# Reading the interface between a minibinder and a fungal peptidase domain

The starting design, a 65-residue minibinder, lies against a peptidase S1 domain-containing protein from Hypocreales, using a short strand and two helices joined by a loop. Every structure and binding outcome here is computed rather than measured.

Target: MSSTTSKPGRAAVWKLLPPASNHPAESTIIPDDGSKGSQESIIGQDQRALVDFSDLQEGGKYRSIVKIQARFESKGKPVWMMGTGWLMRPDILVTAGHVVYDWGRHYGAATQIRCYIGYNGRASVKTAQVQVRHGVNVVTTSEWIEAANNRTRDVAFVQLDRAFTGNLRTFNFVNTPMSGHKTLLGVVGYPGDKSLRDIETGDEENGAQMYEEYAKNDYDIEASPRHMVEYSISTFGGKILT

Starting design: MIRIVEPPDADNIDVDDDDASISAATEALLIANYRYDGDLTLEEARKEYRRDLKIMLSVLENDLK

The strand pairs with the target's backbone at Ala11 and Val13. The first helix runs past target Trp86 and Phe173, and the second covers Val139, Val155 and Phe157. Three-letter names denote target residues unless marked as the binder's. Each variant is compared with the reference, the best design so far.

## The first helix and the strand

After mutating serine 21 to asparagine and asparagine 33 to glutamine, both in the first helix, how does the binder compare? It is predicted to bind better and becomes the reference. Position 21 trades contact with Phe173 for hydrogen bonds to the backbone of Leu87 and Phe171, a natural role for an amide. Position 33 still touches Ile233. The new bonds may help, though neither mutation is tested alone.

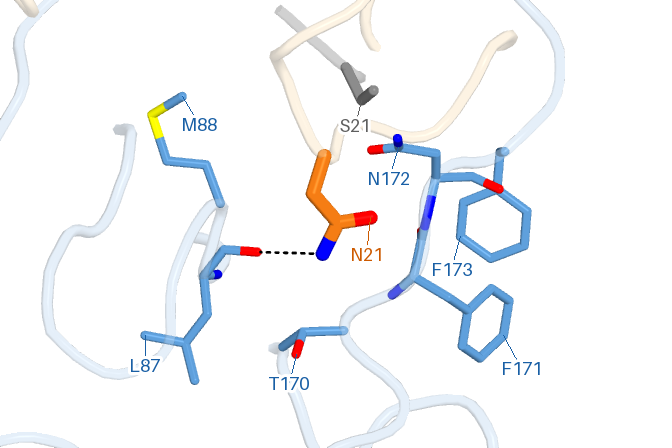
Serine 21 to asparagine near Leu87 and Phe171, with the old side chain gray, the new one orange and target residues blue. In every panel, a dashed line is a polar contact in that particular model; the discussion ignores those that don't recur across predictions.

True or false: changing isoleucine 2 to valine, beside the strand, and glutamate 48 to arginine, in the second helix, would outperform the reference. False, it is predicted to underperform. The shorter valine loses Tyr101 and Ala109, while arginine replaces a salt bridge to Arg153 with likely repulsion.

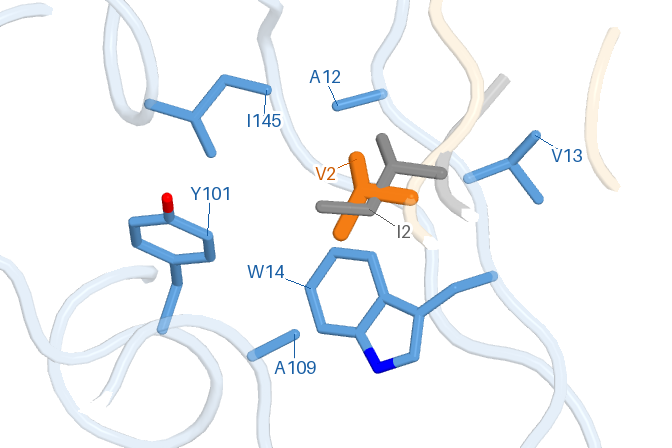
Isoleucine 2 to valine near Ala12, Trp14 and Tyr101.

## The second helix and the connecting loop

Does mutating arginine 51 to alanine and methionine 56 to phenylalanine, in the second helix, weaken the binder's hold? Yes, the predicted hold is far weaker, with no reliable placement. The arginine only grazed the target, but the flexible methionine nestled among Val139, Thr140, Val155 and Phe157, where a rigid ring may not fit.

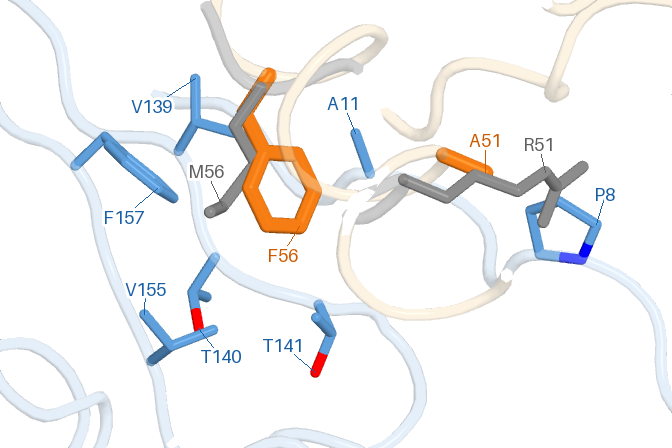
Methionine 56 to phenylalanine and arginine 51 to alanine, with Pro8, Val139 and Phe157.

Would aspartate 52 to serine with methionine 56 to proline, in the same helix, be a step backward? Yes, predicted binding worsens greatly, and the pose is again uncertain. Serine cannot keep the aspartate's salt bridge to Arg153, and proline probably disrupts the helix while giving up methionine's reach.

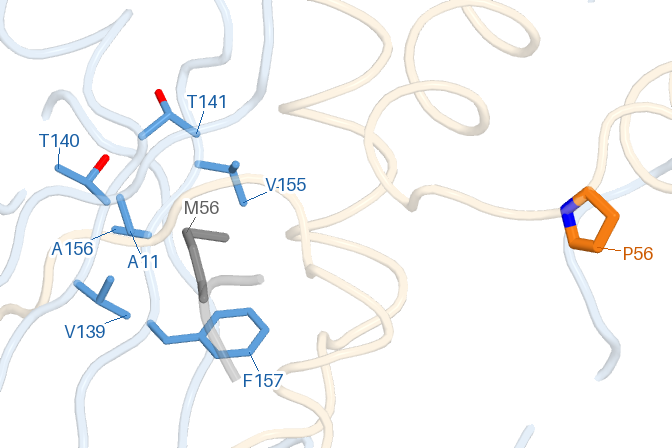
Methionine 56 to proline, laid onto the earlier pose near Val139, Val155 and Phe157.

How does the binder fare with isoleucine 31 to alanine in the first helix, aspartate 37 to serine in the loop and leucine 42 to valine in the second helix? It is predicted to bind far better, and all three are kept in the new reference. Position 31 moves from Thr176 to Lys239, position 37 loses its salt bridge to Arg151, and position 42 stays against Ile221 and Glu222. Smaller side chains may let the binder settle differently: it shifts, and its Gln33 now bonds to the Arg151 backbone.

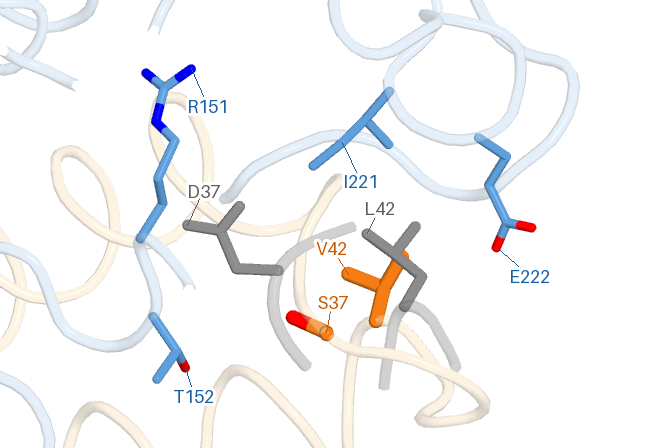
Leucine 42 to valine and aspartate 37 to serine, with Arg151, Ile221 and Glu222.

True or false: valine 5 to alanine in the strand, with leucine 60 to glutamine in the second helix, would beat the reference. False, it falls far behind in the prediction. Alanine keeps the backbone pairing but loses Val13. As the binder shifts, glutamine bonds to Asp91 and leaves Ile92 and Val139, apparently a poor exchange for hydrophobic packing.

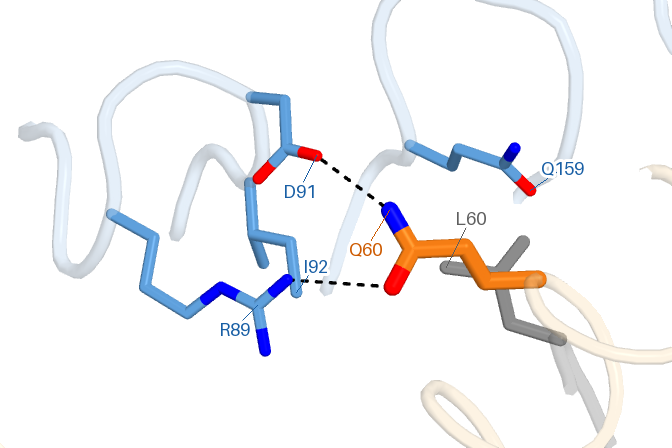
Leucine 60 to glutamine near Asp91 and Ile92, with the old binder laid onto the new pose.

Is the hold reduced by arginine 3 to lysine in the strand, tyrosine 36 to methionine in the loop and glutamate 48 to valine in the second helix? Yes, the modelled hold drops sharply, and the pose changes. Lysine keeps the backbone bond to Val13 but not the packing. Methionine loses tyrosine's hydrogen bond to Arg151, and valine touches Arg153 without a salt bridge. Both losses plausibly loosen the grip on this arginine-rich target loop.

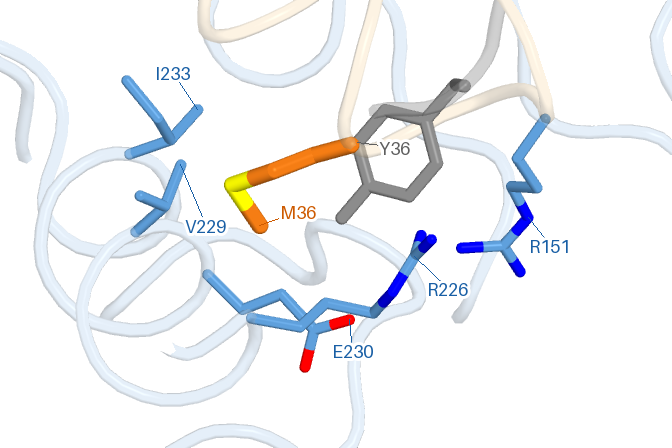
Tyrosine 36 to methionine, with Arg151 and Glu230.

## The middle of the first helix and its partners

Would leucine 29 to valine in the first helix, tyrosine 34 to histidine in the loop and arginine 51 to glutamate in the second helix set the binder back? Yes, a long way, by prediction. Leucine touched Val155 and Phe236, tyrosine lay on Ile221 and Glu222, and arginine bonded to the Lys7 backbone. In the shifted pose, none of their smaller replacements keeps a steady contact.

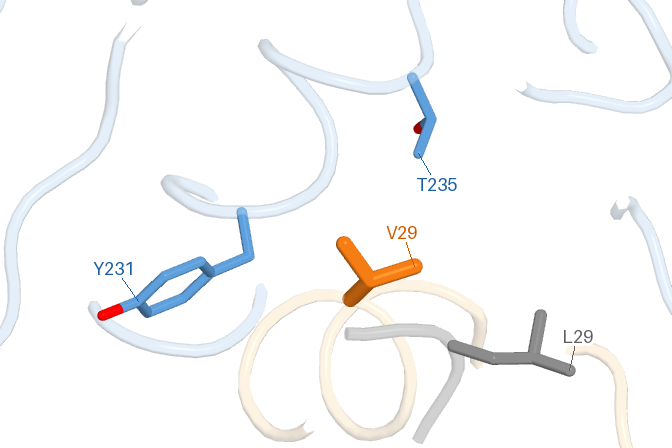
Leucine 29 to valine near Tyr231 and Thr235, with the old binder laid onto the new pose.

What about leucine 29 to phenylalanine, with arginine 35 to histidine in the loop? Predicted binding is far worse. The phenyl ring reaches Trp86, Val94 and Ala96 while keeping Val155, but histidine loses Arg226. The binder moves, and its Asn21 and Ala25 lose their packing, so a better-connected side chain need not mean a better interface.

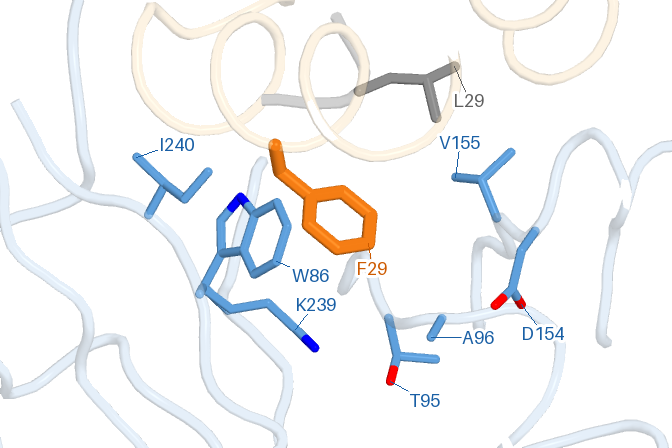
Leucine 29 to phenylalanine among Trp86, Ala96 and Val155.

True or false: valine 5 to leucine in the strand, with aspartate 52 to leucine and valine 59 to tyrosine in the second helix, would come out ahead. False, it is expected to do far worse and finds no convincing pose. Both valines touched Val13, where larger residues may crowd each other, and leucine cannot replace the aspartate's salt bridges to Lys7 and Arg153.

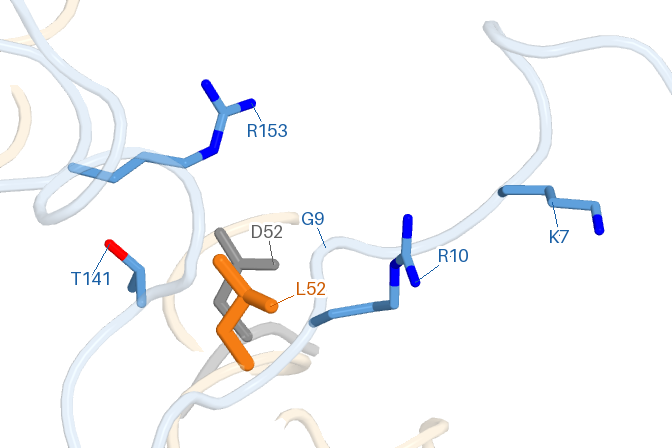
Aspartate 52 to leucine near Lys7 and Arg153.

Does the hold suffer with asparagine 21 to aspartate, tyrosine 36 to phenylalanine and valine 59 to phenylalanine, across both helices and the loop? Yes, the predicted hold is reduced. Aspartate stays on Met88 and adds a salt bridge to Arg89. However, position 36, lacking its hydroxyl, loses the bond to Arg151, and position 59 trades Val13 and Val139 for Ala11. These losses seem to outweigh the new charge pair.

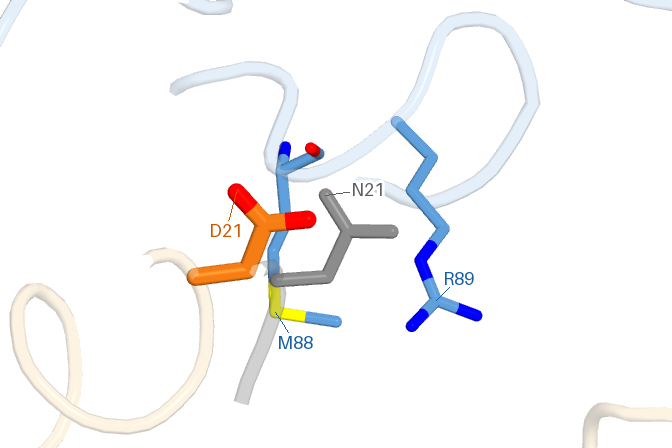
Asparagine 21 to aspartate beside Met88 and Arg89.

Is glutamate 27 to leucine in the first helix, with tyrosine 36 to phenylalanine in the loop, a step backward? Yes, a large one in the prediction. Glutamate only brushed Thr176 and Lys239, whereas leucine settles on Ile221 in a shifted pose. The bond from position 36 to Arg151 vanishes again, as do the binder's Gln33 bonds to that target loop, which may explain the decline.

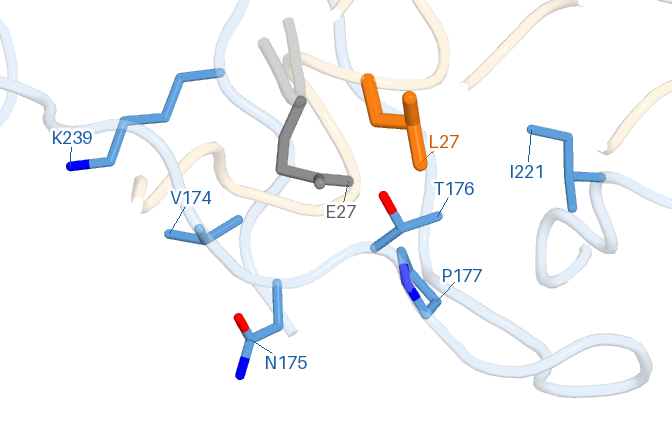
Glutamate 27 to leucine near Thr176, Ile221 and Lys239.

How do alanine 25 to lysine and leucine 29 to phenylalanine, a helical turn apart, compare with the reference? The variant is predicted to bind far worse. Lysine leaves Trp86 for Phe171, Leu241 and Thr242, while position 29 gives up Val155 and Phe236 for Trp86. The added bulk probably pushes the helix out of position.

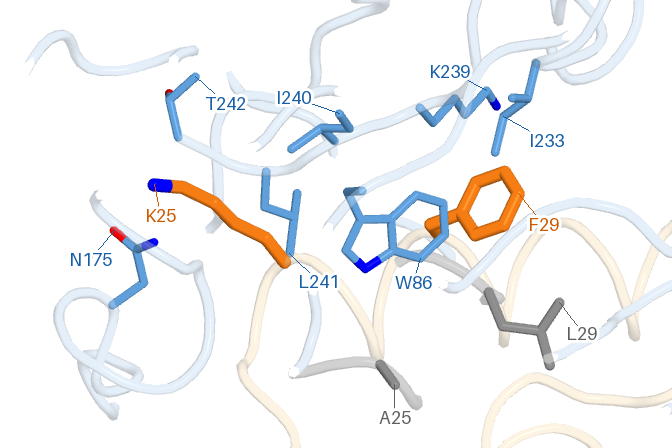
Leucine 29 to phenylalanine and alanine 25 to lysine near Trp86 and Leu241, with the old binder laid onto the new pose.

## The helix ends and the polar contacts

True or false: alanine 20 to proline, early in the first helix, with aspartate 63 to glutamate, late in the second, would outperform the reference. True, it is predicted to, and becomes the new reference. Alanine had no steady contact and proline only skims Phe173, though proline often suits a helix's first turn. The longer glutamate rests on Val13, which aspartate merely grazed, and on Asn137. The binder's Glu27 also gains a bond to Thr176. Either mutation could be responsible.

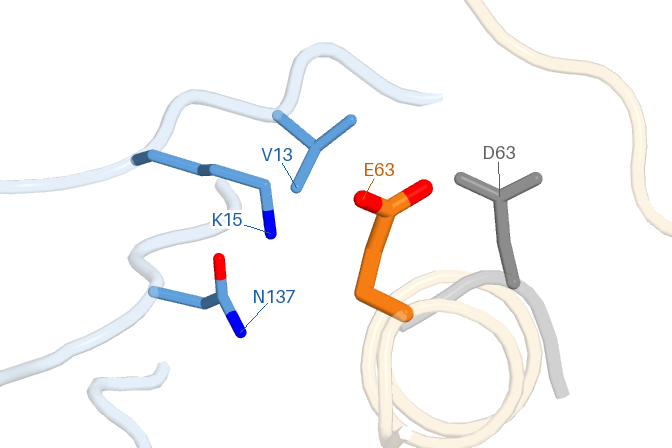
Aspartate 63 to glutamate near Val13 and Asn137.

Do glutamine 33 to isoleucine in the first helix, leucine 60 to arginine in the second and leucine 64 to phenylalanine in the tail loosen the hold? Yes, severely in the prediction, which yields no dependable pose. Isoleucine's side chain cannot bond to the Arg153 backbone as glutamine did. Arginine brings charge where leucine lay against Ile92 and Val139, and phenylalanine adds bulk where leucine touched Gln159.

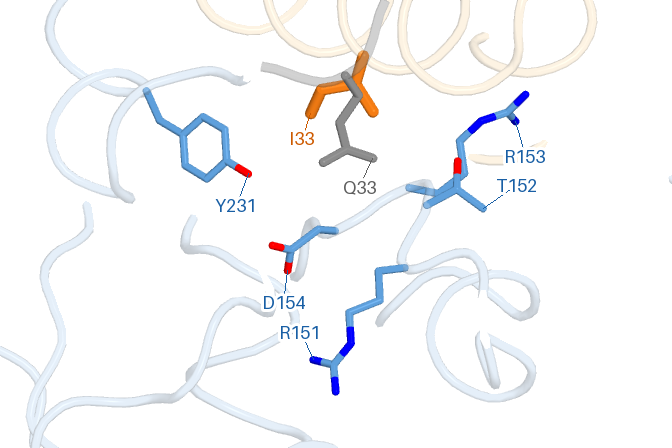
Glutamine 33 to isoleucine, laid onto the earlier pose near Thr152 and Arg153.

Would arginine 3 to serine in the strand, glutamate 6 to alanine just beyond it and leucine 30 to aspartate in the first helix be a setback? Yes, computed binding worsens greatly and the binder shifts. Serine keeps only the backbone bond to Val13, and alanine barely reaches Gly9 and Arg10, where glutamate packed. Position 30, a marginal contact before and after, now puts a possibly unwelcome charge near Ile221.

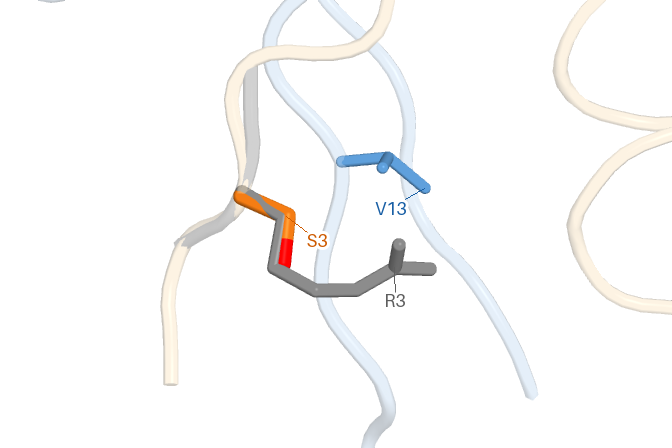
Arginine 3 to serine beside Val13.

Where do glutamate 27 to tyrosine and glutamine 33 to proline, both in the first helix, leave the binder? Far below the reference in predicted binding. The pose changes, and tyrosine lies on Phe173 in place of glutamate's hydrogen bonds to Thr176. Proline loses Thr152 and Arg153 and may distort the helix.

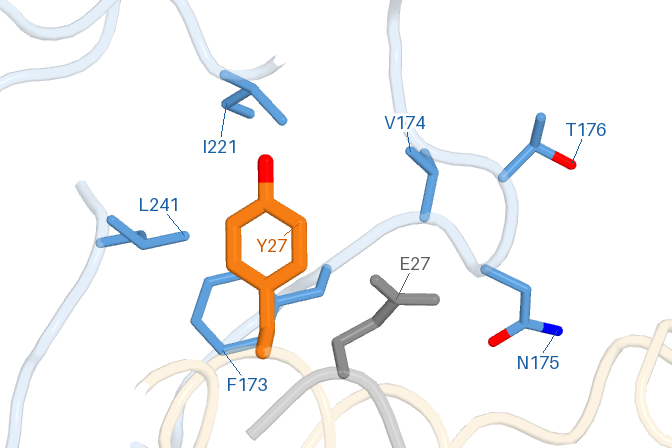
Glutamate 27 to tyrosine near Phe173, Asn175 and Thr176.

## What this target wants

The best design is the variant that introduced binder Pro20 and Glu63, and it also carries Asn21, Ala31, Gln33, Ser37 and Val42. It is predicted to bind far better than the start, with a confidently modelled interface.

Final design: MIRIVEPPDADNIDVDDDDPNISAATEALLAAQYRYSGDLTVEEARKEYRRDLKIMLSVLENELK

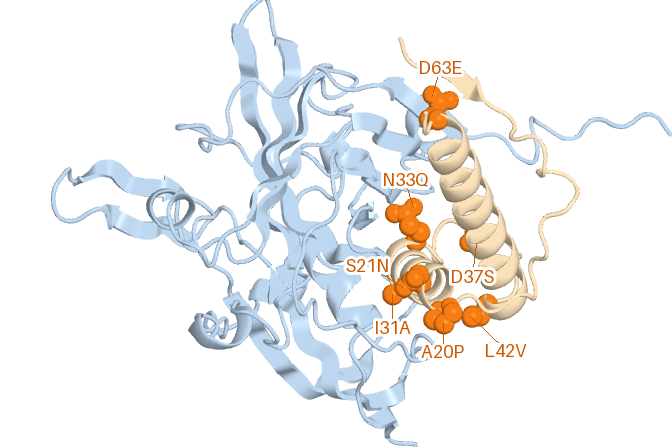
The final complex, with the target pale blue, the binder pale orange and side chains that differ from the start as orange spheres.

Because mutations always came in groups, single-position preferences are inferences. The predictions favor a strand paired with target Ala11 and Val13, and a hydrophobic second helix, with binder Met56, Val59 and Leu60 covering the target's Val139, Phe157 and Ile92. They favor acids at binder positions 48 and 52, facing target Arg153, and hydrogen-bonding side chains at 21, 27, 33 and 36. The first helix does best with alanine at 25 and leucine at 29, and smaller residues at 31, 37 and 42 work well as a set.

They disfavor aromatic rings at binder positions 29, 56 and 59, polar or charged residues at 60, proline in the middle of a helix, and new contacts gained at the cost of the hydrogen bonds to the target's Arg151–Asp154 stretch.